# Binder mutations against a NifU family protein

The target is a NifU family protein, or possibly one domain of it.

Target sequence: MDEVSVAAAVEELRRPLRADGADLVLVRADPRTALVELRLELDGVGCAECILPPERLAEVVADVLRRGIPQEFELVLHDPRIPPA

Starting minibinder: SREAEIDYMLRKIKELRPILEEALPRALPPERAREIQRRHEQAMRDLEATPREDPVFELEAHRTLKFQEKALREVRRAMQ

A model of the two together, with the target as the first chain:
Amino acid sequence: MDEVSVAAAVEELRRPLRADGADLVLVRADPRTALVELRLELDGVGCAECILPPERLAEVVADVLRRGIPQEFELVLHDPRIPPA
Amino acid sequence: SREAEIDYMLRKIKELRPILEEALPRALPPERAREIQRRHEQAMRDLEATPREDPVFELEAHRTLKFQEKALREVRRAMQ
Repeated sequence: MDEVSVAAAVEELRRPLRADGADLVLVRADPRTALVELRLELDGVGCAECILPPERLAEVVADVLRRGIPQEFELVLHDPRIPPA
Repeated sequence: SREAEIDYMLRKIKELRPILEEALPRALPPERAREIQRRHEQAMRDLEATPREDPVFELEAHRTLKFQEKALREVRRAMQ
């Protein structure tokens, strides 16, 4: 996978999230394991309900990344709204 | 389904837009009403700029609807 394409796809997602005071951080893009690891940041959010529920957000994030990345990869999205197991 | 949920959100957004725009200046102090109007108009512009087939569209629609609902709750509280 191409790290430039990953960064561009993440940037598309950051704009609407930052509009609510949230953000999406690329933790790492590892081409050897085909891993994209992201973290949702909610520290500055003004309207928490304005952010898609965790399951739906993960699906949208995956869809945006798959549009920009032609190769297979595993997505790990760290969402602080999901309670610890 | 996801498409049905998106259709629902768009119907509600279209329904709530004029309700919110008419109620804001009547219910809230002018500075607060103008700030909510500004944020609402920006959300509408961002949604209208996003193709429906773009996965980002669901993010934009959801946040627009939830913003409208939150703003209307503030309006209703102020009118009581």

All structures and binding effects described here are computed, and none has been measured.

## The binder's third helix

Round 1 pairs His62Asn with Arg63Leu in the binder's third helix, for a large predicted loss. His62 hydrogen-bonds to the backbone of target Glu49 and lies against Cys50 and Leu52, whereas the smaller Asn62 reaches only Leu52. Leu63 exchanges target Cys50 for Pro16 and Ile51. Two salt bridges vanish elsewhere and one forms, so the cost may be spread widely.

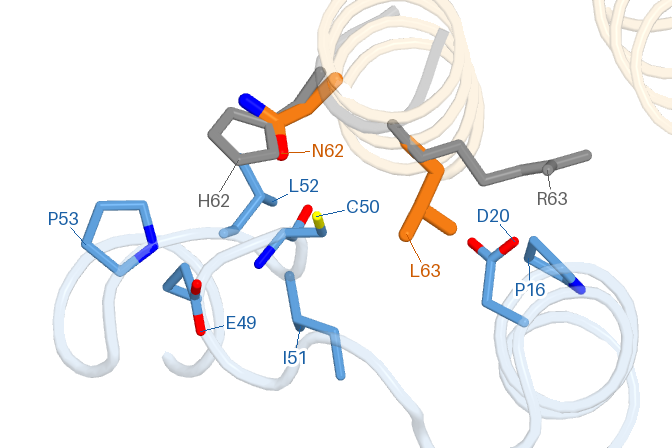
His62Asn and Arg63Leu near target Pro16, Asp20, Cys50 and Leu52, with old side chains gray, new ones orange and target residues blue. Each close-up shows one of several predicted models, with close polar atoms joined by dashes; a bond that most other predictions lack is treated as absent in the text.

In round 2, Pro55Arg and Arg63Phe are disfavored by the calculation. Arg55 forms a salt bridge with target Asp63 but gives up proline's contact with Val64. Phe63 keeps arginine's partners, target Asp20 and Cys50, although it offers no positive charge to the aspartate. Either mutation could be responsible.

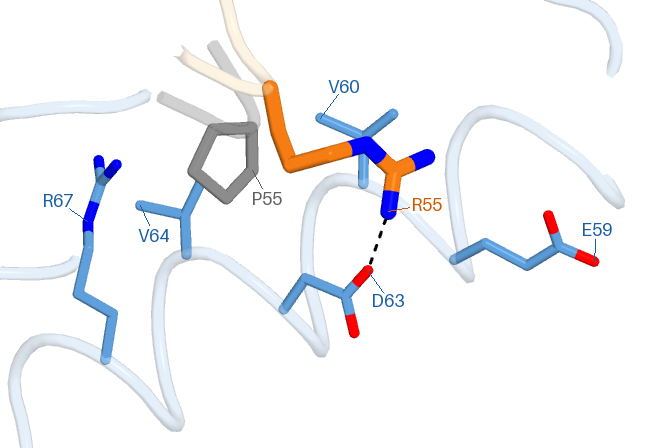
Pro55Arg beside target Val60, Asp63 and Val64.

Round 3 tries Leu59Tyr with Lys66Ser, a predicted loss. Tyr59 adds target Leu17, Ile51 and Leu57 to its neighbors while losing Val60, and Ser66 gains a hydrogen bond to the backbone of target Glu49. The richer contacts do not explain the result, though tyrosine may be too bulky for this nonpolar site.

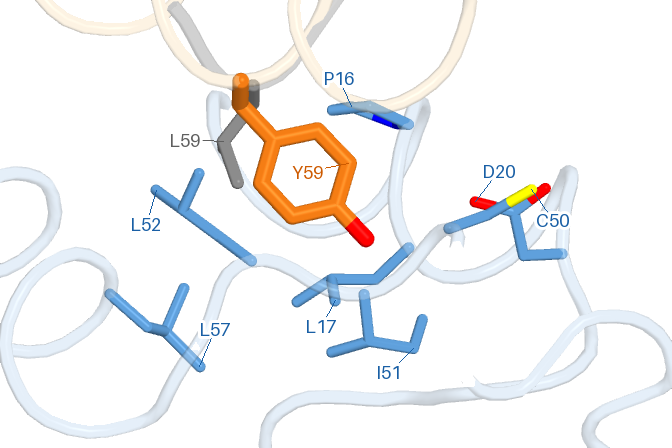
Leu59Tyr among target Pro16, Leu17, Ile51, Leu52 and Leu57.

Glu60Tyr and Lys70Ile, in round 4, leave the prediction about level. Position 60 trades a salt bridge with target Arg15 for packing against Pro16. Ile70 rests on target Glu49, giving up lysine's contact with Cys47 and its hydrogen bond to the Gly46 backbone. The starting design remains the running best.

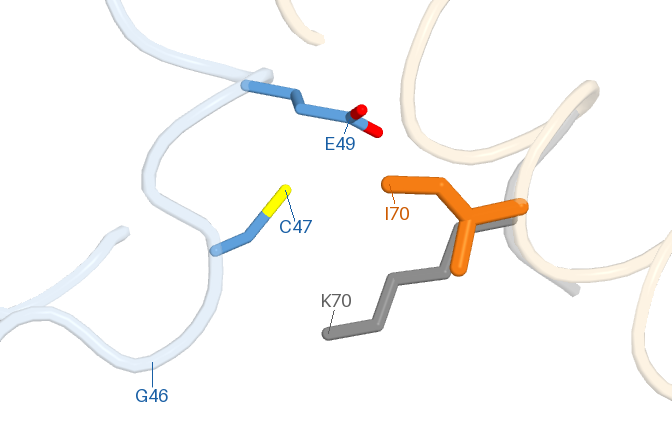
Lys70Ile beside target Gly46, Cys47 and Glu49.

Round 5 brings Lys66His and Arg73Lys, with no clear predicted change, and neither is kept. Histidine covers target Glu49 and Cys50 as lysine did. Lys73 fails to maintain arginine's salt bridge with Glu49, which suggests that this bridge is dispensable.

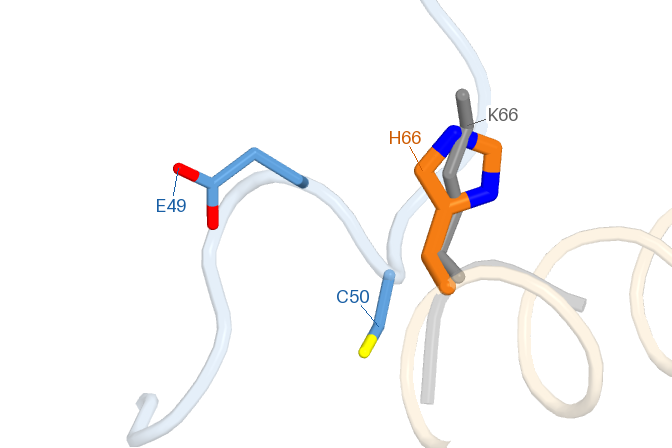
Lys66His next to target Glu49 and Cys50.

The calculation disfavors round 6, Val56Asn with Arg63Gln. Where valine only grazes the target, Asn56 hydrogen-bonds to the backbone of Glu12. Gln63 leaves target Asp20 and Cys50 for Pro16, Ile51 and the Leu52 backbone. Meanwhile binder His62 and Lys66 both lose hold of target Glu49, which may outweigh the new hydrogen bonds.

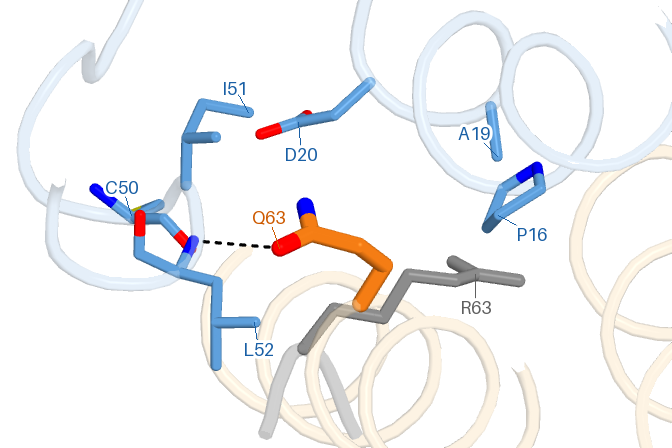
Arg63Gln near target Pro16, Asp20, Cys50, Ile51 and Leu52.

Round 7 combines Glu60Leu and Arg63Met and gives a predicted loss. Leu60 swaps the bridge to target Arg15 for contact with Pro16. Met63 spreads over target Pro16, Leu17, Asp20 and Ile51 but leaves Cys50. Extra nonpolar contact may be poor compensation for removing a positive charge beside Asp20.

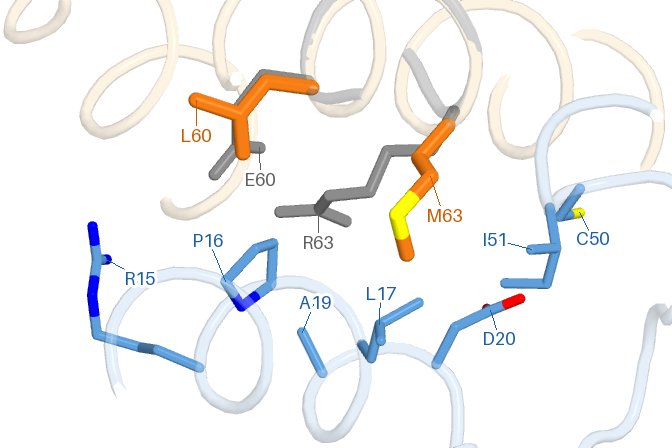
Arg63Met and Glu60Leu near target Arg15, Pro16, Leu17, Asp20 and Ile51.

## Contacts along the target's helices

With Glu5Leu and Val56Phe, round 8 shows neither a predicted gain nor a loss. In the binder's first helix, Leu5 gives up a salt bridge with target Arg56 and finds no lasting partner. Phe56 settles against target Glu12, Leu13, Pro16 and Val64, which valine hardly reaches. The effects may cancel, and neither mutation is retained.

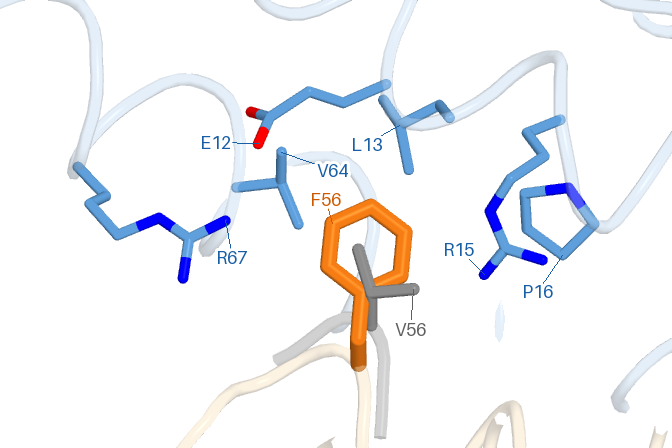
Val56Phe against target Glu12, Leu13, Pro16 and Val64.

Round 9, Glu5Arg with Pro55Gln, is strongly disfavored by the calculation. Arg5 puts a positive charge beside target Arg56, turning an attraction into a likely repulsion. Gln55 hydrogen-bonds to target Arg67 but, like Arg55 earlier, loses Val64. Proline's rigid ring may also suit the start of the binder's helix.

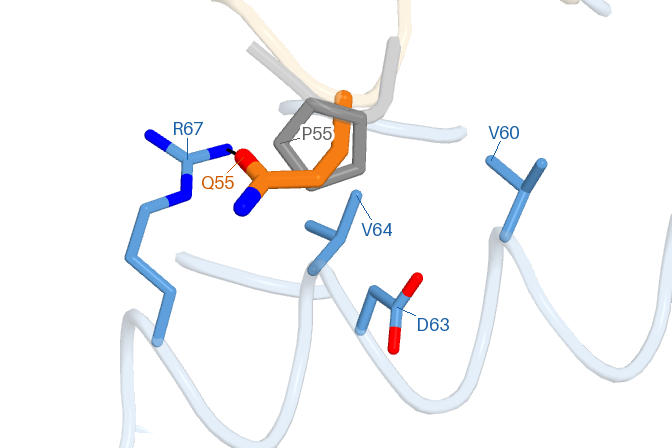
Pro55Gln beside target Asp63, Val64 and Arg67.

## Around target Cys50 and Leu52

His62Gln and Arg63Tyr produce a predicted loss in round 10. Tyr63 hydrogen-bonds to target Asp20 and makes a backbone hydrogen bond with Cys50. Gln62, however, keeps only target Leu52, just as asparagine did. The repeated pattern suggests that position 62 needs a ring to cover this loop, though both rounds also replace Arg63.

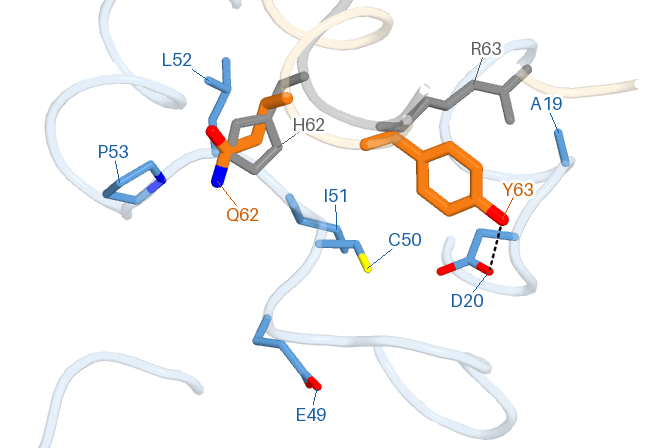
His62Gln and Arg63Tyr near target Asp20, Glu49, Cys50 and Leu52.

Round 11 introduces Leu59Met and His62Tyr, a predicted gain. Met59 keeps leucine's contacts with target Pro16, Leu52 and Val60 and adds Leu17. Tyr62 gives up the hydrogen bond to target Glu49 but lies across Cys50, Ile51, Leu52 and Pro53. A flexible chain and a broad ring plausibly fit this nonpolar surface well, although their contributions cannot be separated. This design becomes the running best.

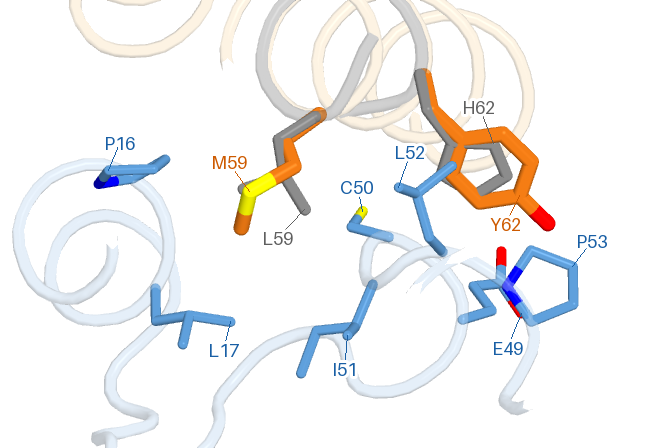
Leu59Met and His62Tyr against target Pro16, Leu17 and Cys50 through Pro53.

## The rim of the interface

Against the new running best, the calculation disfavors round 12, Arg2Lys with Val56Ala. In this design Arg2 sits near target Arg56 but also forms a salt bridge with Glu59, which Lys2 only brushes. Ala56 loses valine's contact with target Pro16. Both shorter side chains seem to fall short of useful partners.

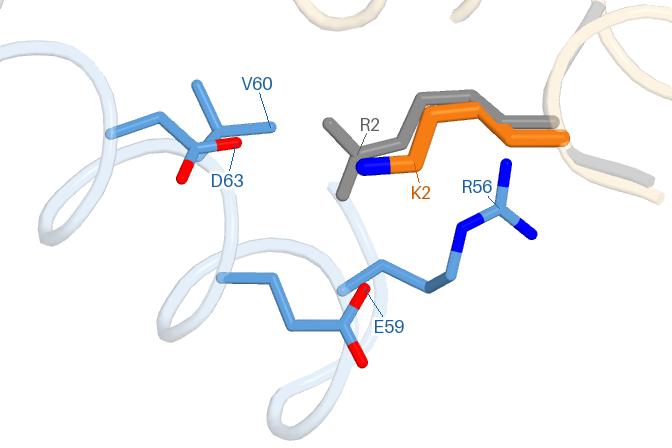
Arg2Lys near target Arg56, Glu59 and Asp63.

Round 13 reverses two charges with Glu53Arg and Glu60Arg, and the prediction hardly moves. Loop position 53 has no lasting target contact in either form, and position 60 now only skims target Pro16, whether it is glutamate or arginine. Charge probably matters little without a close partner. The running best stands.

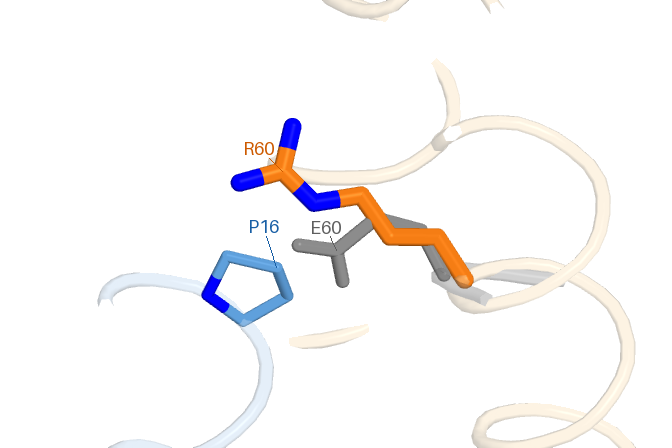
Glu60Arg near target Pro16.

## The aromatic contact and the binder's loop

In round 14, Tyr62Trp and Thr64Ile are neutral in the calculation and are not kept. Trp62 covers the same target stretch as tyrosine, Cys50 through Pro53, and adds hydrogen bonds to the Glu49 and Ile51 backbones without evident benefit. Neither threonine nor isoleucine at binder position 64 engages the target steadily.

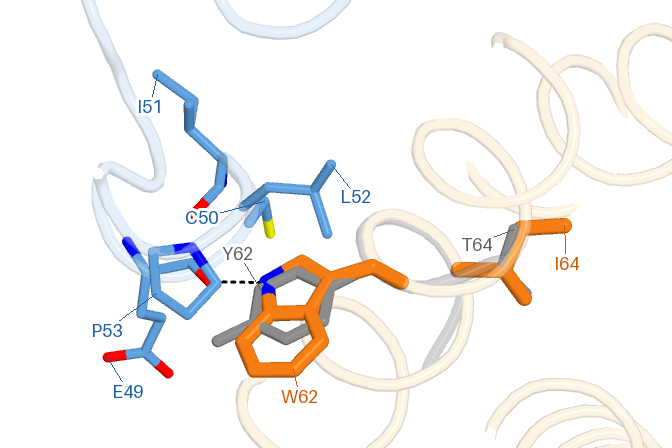
Tyr62Trp and Thr64Ile, shown with target Glu49 through Pro53.

Round 15 joins Asp54Lys to Glu60Tyr and is favored by the calculation. Asp54, in the loop before the third helix, bridges to target Arg67 but sits near the like-charged Glu12. Lys54 instead forms a salt bridge with Glu12, while the backbone of binder Glu53 picks up Arg67. Tyr60 packs against target Pro16, which glutamate only skimmed. Because Glu60Tyr brought no gain in round 4, the charge reversal is a plausible cause, but that round had a different background and partner mutation. Both mutations join the running best.

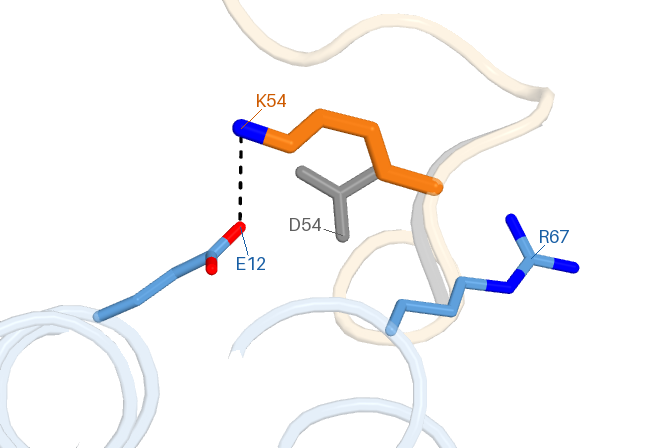
Asp54Lys with target Glu12 and Arg67.

Met59Val and Tyr62Phe, in round 16, make little predicted difference and are not adopted. Phe62 preserves tyrosine's packing partners, suggesting that the ring matters more than the hydroxyl. Val59 keeps target Pro16 but loses Leu17, Leu52 and Val60, and the contacts do not explain why this costs so little.

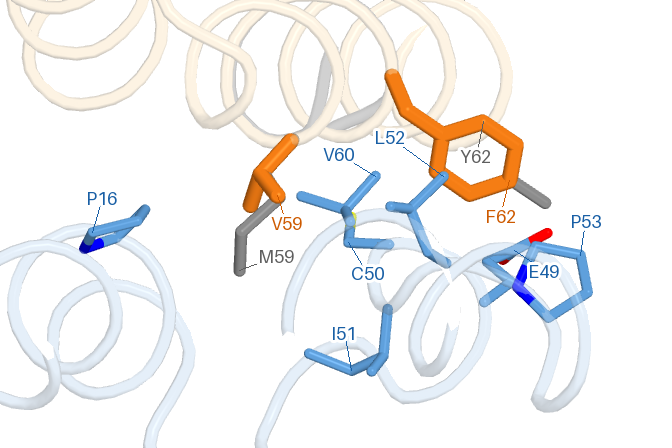
Tyr62Phe and Met59Val near target Pro16, Cys50 through Pro53, and Val60.

## What this target wants from a binder

The best design overall comes from round 15 and carries Asp54Lys, Leu59Met, Glu60Tyr and His62Tyr. It shows a large predicted gain over the start, and its interface is modelled with confidence.

Final minibinder: SREAEIDYMLRKIKELRPILEEALPRALPPERAREIQRRHEQAMRDLEATPREKPVFEMYAYRTLKFQEKALREVRRAMQ

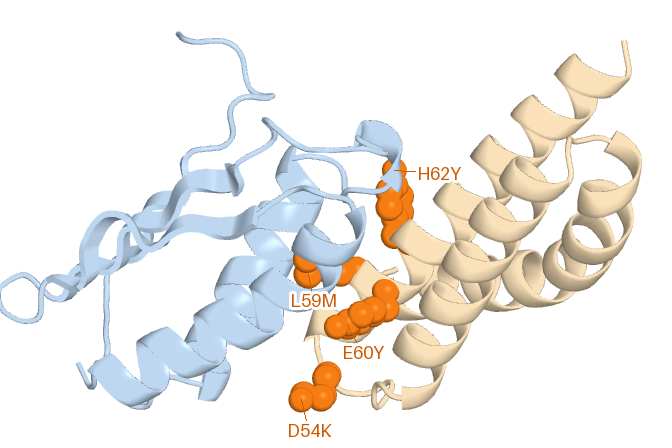
The final complex, with the target pale blue, the binder pale orange and side chains that differ from the start as orange spheres.

The predictions favor an interface carried by the binder's third helix. Position 62 suits an aromatic ring across target Cys50 through Pro53, with tyrosine, tryptophan and phenylalanine faring similarly. Position 59 suits a nonpolar, nonaromatic side chain facing target Pro16, Leu17, Leu52 and Val60. Methionine is retained there, though valine appears tolerated. Binder Pro55 covers target Val64, and Tyr60 adds contact with Pro16.

Around this core, the favored design matches charges: binder Lys54 with target Glu12, Glu58 with Arg56, and Arg63 with Asp20. Binder Lys66, Lys70 and Arg73 meet the target around Glu49 and seem more tolerant of change.

The predictions argue against asparagine or glutamine at binder position 62, tyrosine at 59, a positive charge at 5, and replacing Pro55 or Arg63. Every replacement of those two accompanies a predicted loss. Since all mutations come in pairs, these remain inferences, and added contacts or hydrogen bonds alone are an unreliable guide to predicted gain.